# Side-chain substitutions in a nanobody against an AMP-binding enzyme C-terminal domain

The site on this AMP-binding enzyme C-terminal domain-containing protein mixes exposed aromatic rings with acidic and basic side chains, spread over helices, strands and loops. A nanobody must cover the nonpolar patches without stranding charged or polar groups away from water. All structures and binding effects below are computed predictions, not experimental measurements.

Target: MEGESKLLLFVVLKQGVFLDSTLVERIKQKVSSELSPRFVPDEVYQVEEIPKTLNGKKLEVPVKRILMGTPLEKAVNIGAVSNPSSLNFFIELAKKRVKSS

Starting nanobody: QVKLEESGGGLVQAGGSLRLSCAASGRTFDLNSMGWFRQTPGKERELVAAILWFSDSTHYADSVKGRFTISRDNAKSTVYLQMNSLKPEDTAVYYCAAREPRLNKDYWGPGTQVTVSS

In silico complex, binder last:
Amino acid sequence: MEGESKLLLFVVLKQGVFLDSTLVERIKQKVSSELSPRFVPDEVYQVEEIPKTLNGKKLEVPVKRILMGTPLEKAVNIGAVSNPSSLNFFIELAKKRVKSS
Amino acid sequence: QVKLEESGGGLVQAGGSLRLSCAASGRTFDLNSMGWFRQTPGKERELVAAILWFSDSTHYADSVKGRFTISRDNAKSTVYLQMNSLKPEDTAVYYCAAREPRLNKDYWGPGTQVTVSS
Repeated sequence: MEGESKLLLFVVLKQGVFLDSTLVERIKQKVSSELSPRFVPDEVYQVEEIPKTLNGKKLEVPVKRILMGTPLEKAVNIGAVSNPSSLNFFIELAKKRVKSS
Repeated sequence: QVKLEESGGGLVQAGGSLRLSCAASGRTFDLNSMGWFRQTPGKERELVAAILWFSDSTHYADSVKGRFTISRDNAKSTVYLQMNSLKPEDTAVYYCAAREPRLNKDYWGPGTQVTVSS
């Protein structure tokens, strides 16, 4: 039996733009019509910046590991991150999503 | 279900300052962002300032940059708007807003009137 998963989308918006439910619905509709309904994100979060390597590649797998509760030191090599402060959002989000129960 | 309550509005002379507060209560655990909007009669609400919940990232409308500062106190689940160098054009009802991504839900306060006299 496959476990349940959620598709999360993280967006960086222009200064002066607030991510609200109306904008989220427009994003979902565009993804559904231009790609496929199966790629429609379950949750959309506004972030300041996307974590990247020193050569500019997005850190998708390390971010996923952080969100799943992997300790930061094991999830990513901080020295290889060009914008390490961008990780703070995901660390804090992980605390709220990974319940210590 | 999050409840927002604004305070700090009132009447002030042009050039003066006010500090608005927005206290969030209830299930604030999953909020992503909070911010301030304002509305004058007959016009759409416009974004004034926003702050992302877990970072020091702030966003401002061009008309208020350099004059207004948004900040937060996570321990109190409260967001502040420091408004300096106020102009008559800043007169509006100021609304606090918050966003919860899991439910794709926006929360609004009842609003507080700010009136700037010339």

Numbering runs sequentially along each chain and follows no antibody scheme. Substitutions are always in the nanobody, and each variant is built from and compared with the working design, the best so far.

## 1. A50M, F54N

Together, these CDR2 substitutions are predicted to strengthen binding. M50, like alanine, touches target F18. N54 stays against target F89 and E92 but hydrogen-bonds to K96, where phenylalanine only made contact. An amide plausibly suits this partly charged helix face, although the two effects cannot be separated. Both enter the working design.

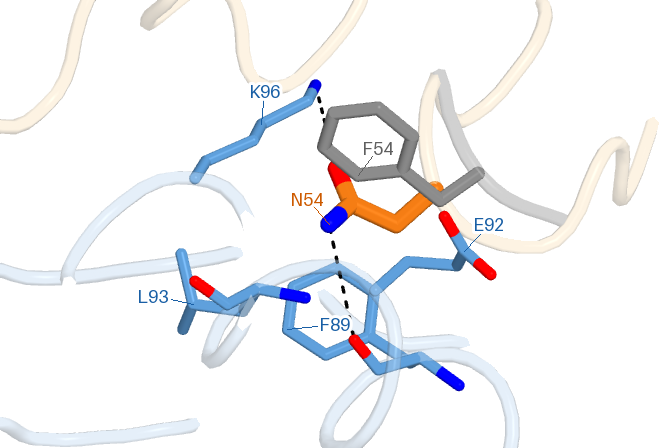
F54N beside target F89, E92, L93 and K96, with the old side chain gray, the new one orange and the target blue. Dashes in these pictures mark polar contacts in a single prediction; the text goes by what most predictions agree on, which may be fewer bonds.

## 2. F29A, G35Y

This CDR1 pair is predicted to destabilize the complex. F29 lies along target K96 and K99, whereas alanine offers only a backbone hydrogen bond to K96. Y35 reaches target F18, which glycine merely grazes, but nanobody R99 loses that contact. Either the missing ring or crowding could be responsible, and neither substitution is kept.

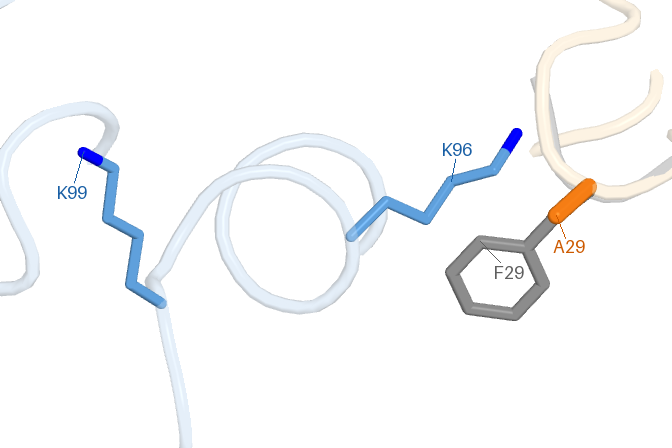
F29A with target K96 and K99.

## 3. R99Y

R99Y, in CDR3, is predicted to be advantageous. Arginine contacts target F18 and D20; tyrosine lies across L19, D20, S21 and V24, while nanobody S33 picks up F18. A broad ring probably covers this loop-to-helix junction better than a flexible cation does, even though nanobody S57 loses a hydrogen bond to target E48. Y99 is carried forward.

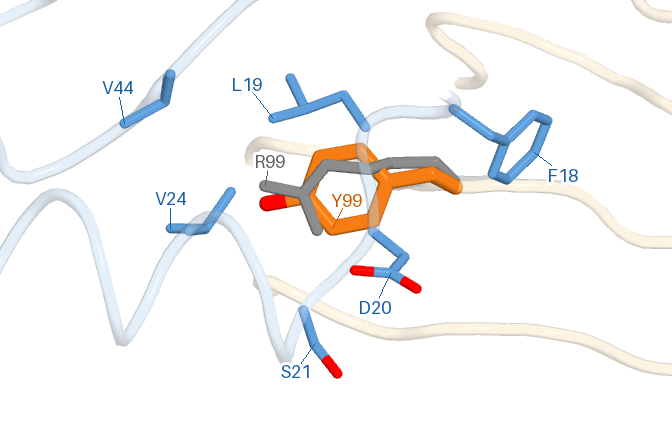
R99Y among target F18, L19, D20, S21, V24 and V44.

## 4. S57R

The CDR2 substitution S57R is predicted to be neutral. Arginine keeps serine's contact with target E48 and adds a salt bridge to it. Surface ion pairs often barely repay the cost of shedding water, which may apply here. The working design is unchanged.

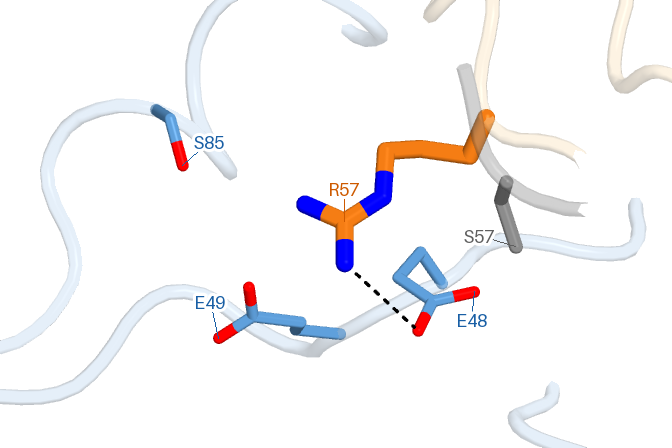
S57R near target E48, E49 and S85.

## 5. D30Y

No appreciable change in binding is predicted for D30Y in CDR1. Aspartate has no stable partner, while tyrosine reaches target S100. Elsewhere, nanobody N54 gains contact with target F89 and W53 loses K96, so the changes may offset one another. D30 stays.

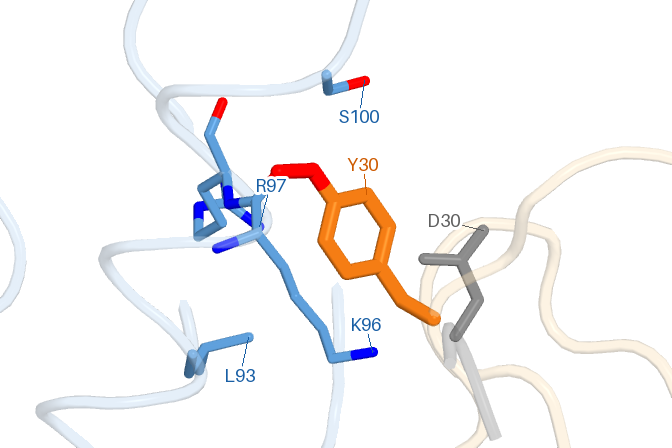
D30Y near target L93, K96, R97 and S100.

## 6. S33H, R at position 57 (S57R)

Combining S33H in CDR1 with S57R in CDR2 is predicted to be tolerated, without a gain. Histidine retains serine's contact with target F18, extends to L19 and hydrogen-bonds to its backbone. R57 touches target E48, pairs with E49 and hydrogen-bonds to S85. These contacts do not explain the flat result, and the variant is set aside.

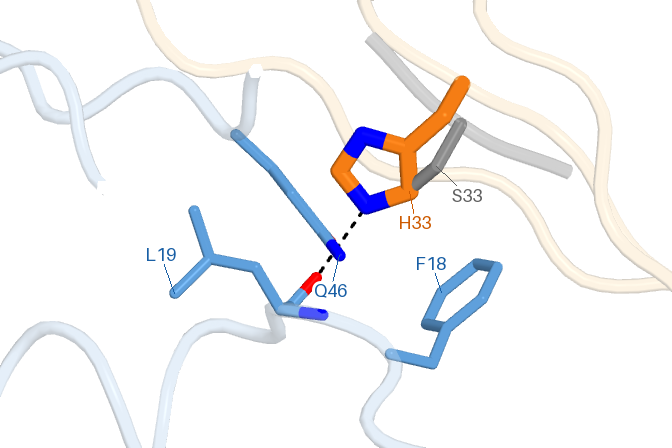
S33H with target F18, L19 and Q46.

## 7. M50A, Y99F, D106Q

M50A in CDR2, with Y99F and D106Q in CDR3, is predicted to weaken binding greatly. A50 still touches target F18, and F99 keeps tyrosine's neighbors. Q106 removes a like-charge approach to target D20 but forfeits aspartate's hydrogen bonds to the side chain and backbone of S21. That loss is a plausible cause, though not an isolated one. None is retained.

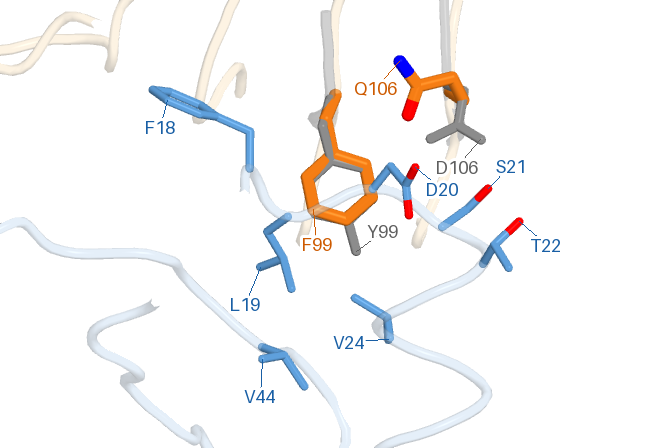
Y99F and D106Q around target F18, L19, D20, S21 and V24.

## 8. F29A, A98P, R102D

F29A in CDR1, with A98P and R102D in CDR3, is predicted to be severely damaging. The variant cannot be placed reliably on the target, so its contacts are unknown. In the working design, which stands, F29 engages target K96, A98 grazes F18, and R102 contacts E43 and hydrogen-bonds to S100 near the like-charged R97. Proline might distort CDR3, or aspartate might repel target E43.

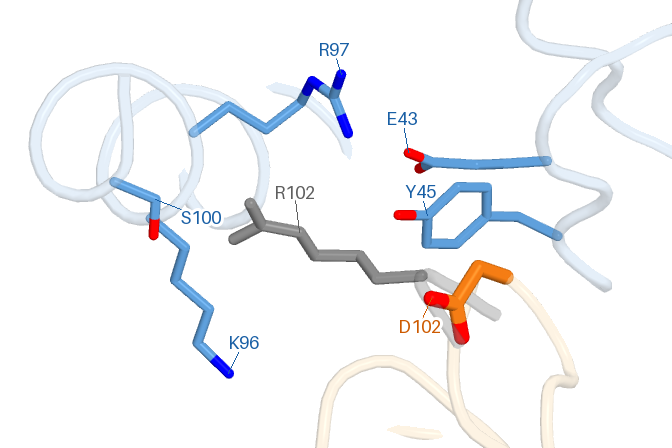
R102D, overlaid on the working design's pose, with target E43, Y45, K96, R97 and S100.

## 9. S33H, W53L, S57R

S33H in CDR1, with W53L and S57R in CDR2, is predicted to stabilize the complex. H33 again adds target L19, and R57 now forms salt bridges with both E48 and E49. W53 rests against target F89, E92, L93 and K96, whereas leucine makes no lasting contact. Nanobody N32 and N54 gain target F89, and M50 gains Q46.

Only W53L distinguishes this variant from variant 6, so it makes the difference in this background. Removing the bulky indole may let neighboring residues settle closer. All three join the working design.

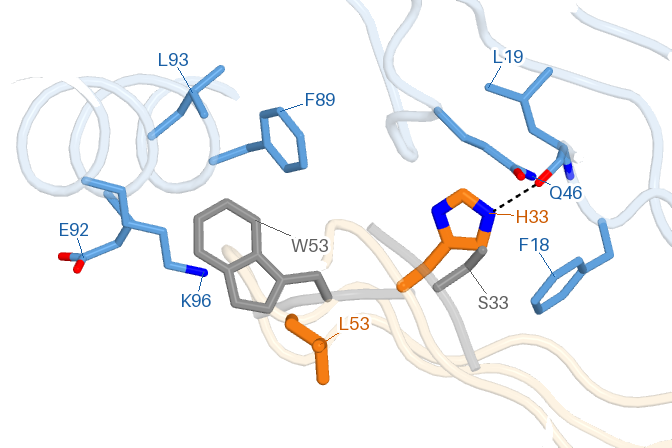
S33H and W53L with target F18, L19, Q46, F89, E92, L93 and K96.

## 10. H33N

Alone, H33N in CDR1 is predicted to be deleterious. Asparagine preserves the contact with target F18 and the hydrogen bond to the L19 backbone, but no longer packs against L19. Nanobody F29, N32 and M50 also shed contacts. The ring therefore seems to supply a fit that hydrogen bonding alone does not, and H33 remains.

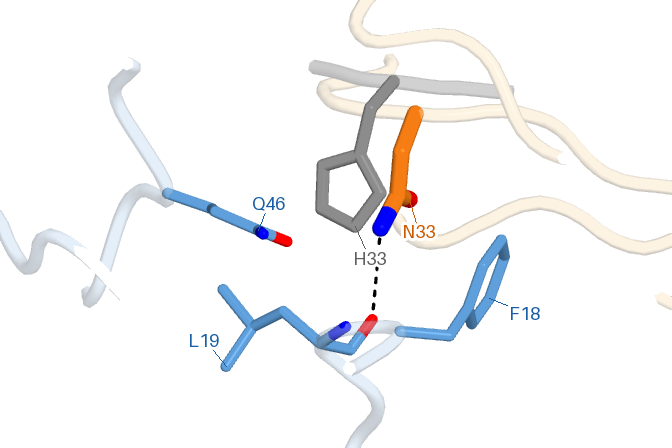
H33N beside target F18, L19 and Q46.

## 11. N54E, Y99A, R102K

A large destabilization is predicted for N54E in CDR2 with Y99A and R102K in CDR3. E54 turns the hydrogen bond with target K96 into a salt bridge but loses L93. A99 touches only target F18, abandoning L19, D20, S21 and V24, and K102 keeps the bond to S100 but leaves E43. Losing the ring at 99 is a likely contributor. The variant is dropped.

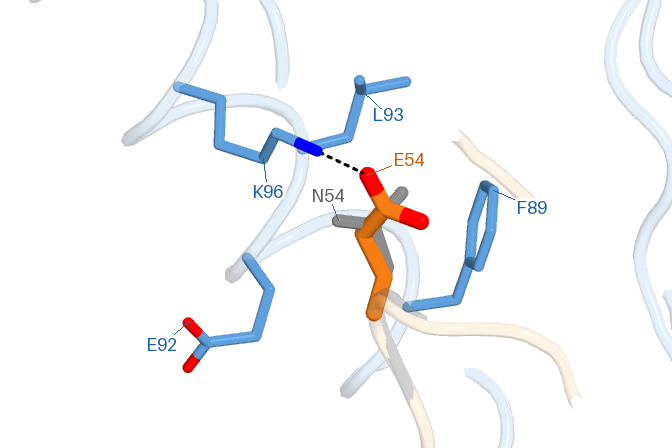
N54E among target F89, E92, L93 and K96.

## 12. L52F, N54I, Y99F

L52F and N54I in CDR2, with Y99F in CDR3, are predicted to weaken binding. F52 keeps target Q46 and E48 but loses V47, while I54 gives up L93 and the hydrogen bond to K96. F99 matches tyrosine's contacts. This points toward CDR2, although the missing hydroxyl may also matter. None is adopted.

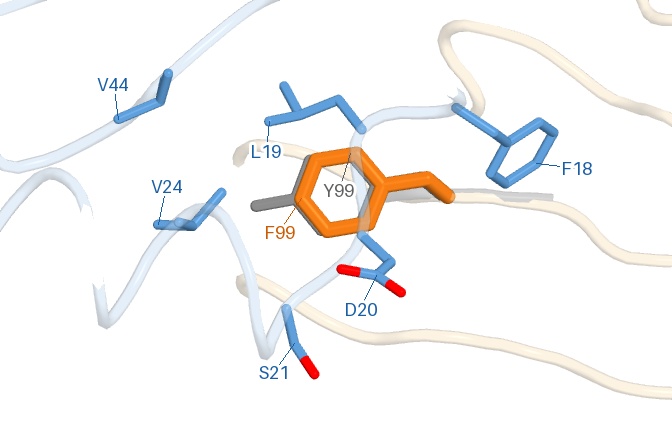
Y99F with target F18, L19, D20, S21, V24 and V44.

## 13. H33N, R57A

Pairing H33N in CDR1 with R57A in CDR2 is predicted to be damaging. N33 again packs less fully, losing target L19 apart from the backbone hydrogen bond. A57 touches target E48 but lacks the salt bridges and the bond to S85. Because H33N is unfavorable alone, arginine's contribution remains uncertain. The working design holds.

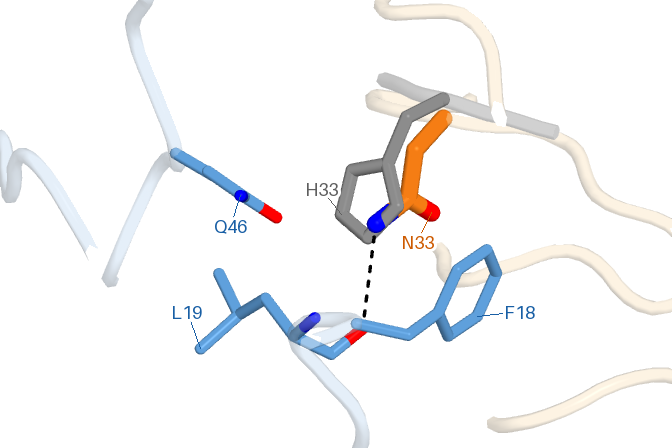
H33N near target F18, L19 and Q46.

## 14. N32W, G35L, P101N

N32W and G35L in CDR1, with P101N in CDR3, are predicted to be strongly deleterious. N32 contacts target Y45 and F89 and hydrogen-bonds to the Q46 backbone; tryptophan finds no steady partner. L35 reaches target F18, but nanobody H33 loses F18 and L19. N101 keeps proline's contact with target Y45 and adds a hydrogen bond to the V44 backbone. Added bulk probably disrupts the CDR1 fit, and the set is discarded.

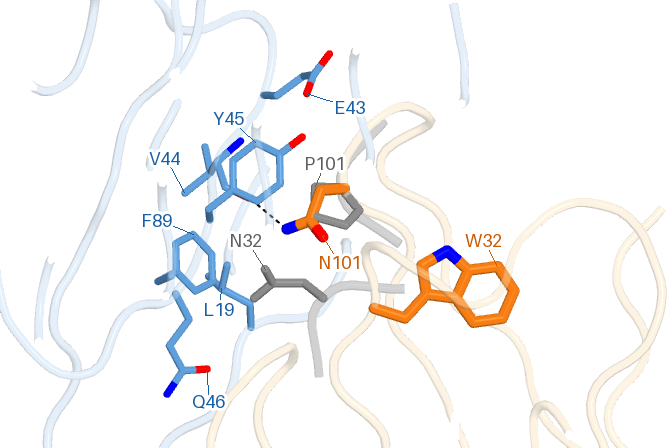
P101N and N32W with target L19, E43, V44, Y45, Q46 and F89.

## 15. F29L, P101I, D106S

Binding is predicted to weaken sharply with F29L in CDR1 plus P101I and D106S in CDR3. L29 only brushes target K96 and S100, giving up phenylalanine's packing against K96 and K99. I101 still meets target Y45, and S106 keeps the S21 hydrogen bonds but loses packing against D20 and S21. Nanobody N32 slips from target Y45 and F89. Looser packing or the loss of proline's rigidity could contribute. Nothing is carried forward.

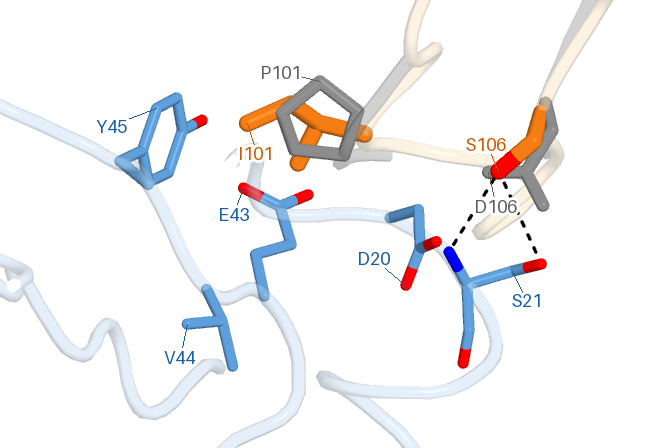
D106S and P101I with target D20, S21, E43, V44 and Y45.

## 16. L52R

L52R, in CDR2, is predicted to destabilize the complex. Leucine lies along target Q46, V47 and E48. Arginine gains an E48 salt bridge and a hydrogen bond to the Q46 backbone but loses V47, while nanobody N32 loses target Y45 and F89. As with phenylalanine, a larger side chain seems to unseat its neighbors. L52 is kept.

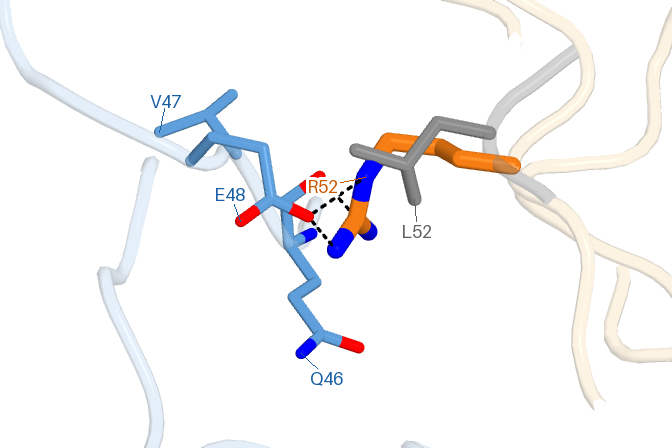
L52R against target Q46, V47 and E48.

## What the predictions favor

The best design is variant 9, carrying S33H, A50M, W53L, F54N, S57R and R99Y. It has a confidently modelled interface and is predicted to bind far more strongly than the starting nanobody.

Final nanobody: QVKLEESGGGLVQAGGSLRLSCAASGRTFDLNHMGWFRQTPGKERELVAMILLNSDRTHYADSVKGRFTISRDNAKSTVYLQMNSLKPEDTAVYYCAAYEPRLNKDYWGPGTQVTVSS

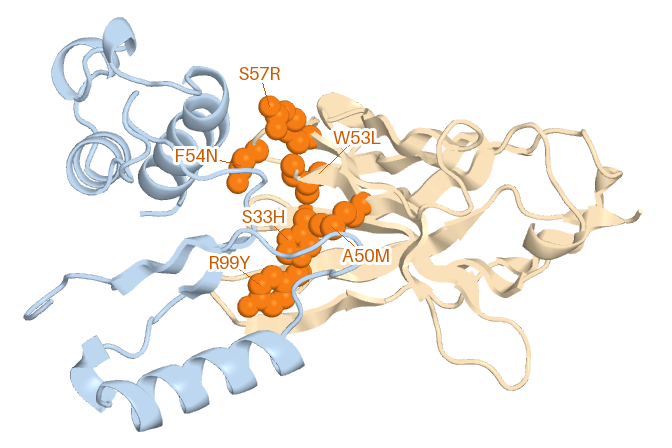
The final complex, with the target pale blue, the nanobody pale orange and side chains that differ from the start as orange spheres.

The predictions favor close coverage of target F18 through V24. Nanobody H33, F37, L47 and M50 surround F18, while Y99 covers L19, D20, S21 and V24. Single substitutions support histidine at 33 and tyrosine at 99. Along the target's Y45–E48 stretch, compact residues appear to fit: N32, P101 and, with direct support, L52.

Evidence from combined substitutions more tentatively favors an aromatic ring at nanobody position 29 against target K96 and K99, an amide at 54 near K96, and aspartate at 106 bonding to S21. R57 complements target E48 and E49, with no demonstrated gain of its own.

The predictions argue against tryptophan at 53 alongside H33 and R57, against enlarging 52 and, less certainly, against bulk at 32 or 35. Above all, they discourage trading a close fit for an extra salt bridge.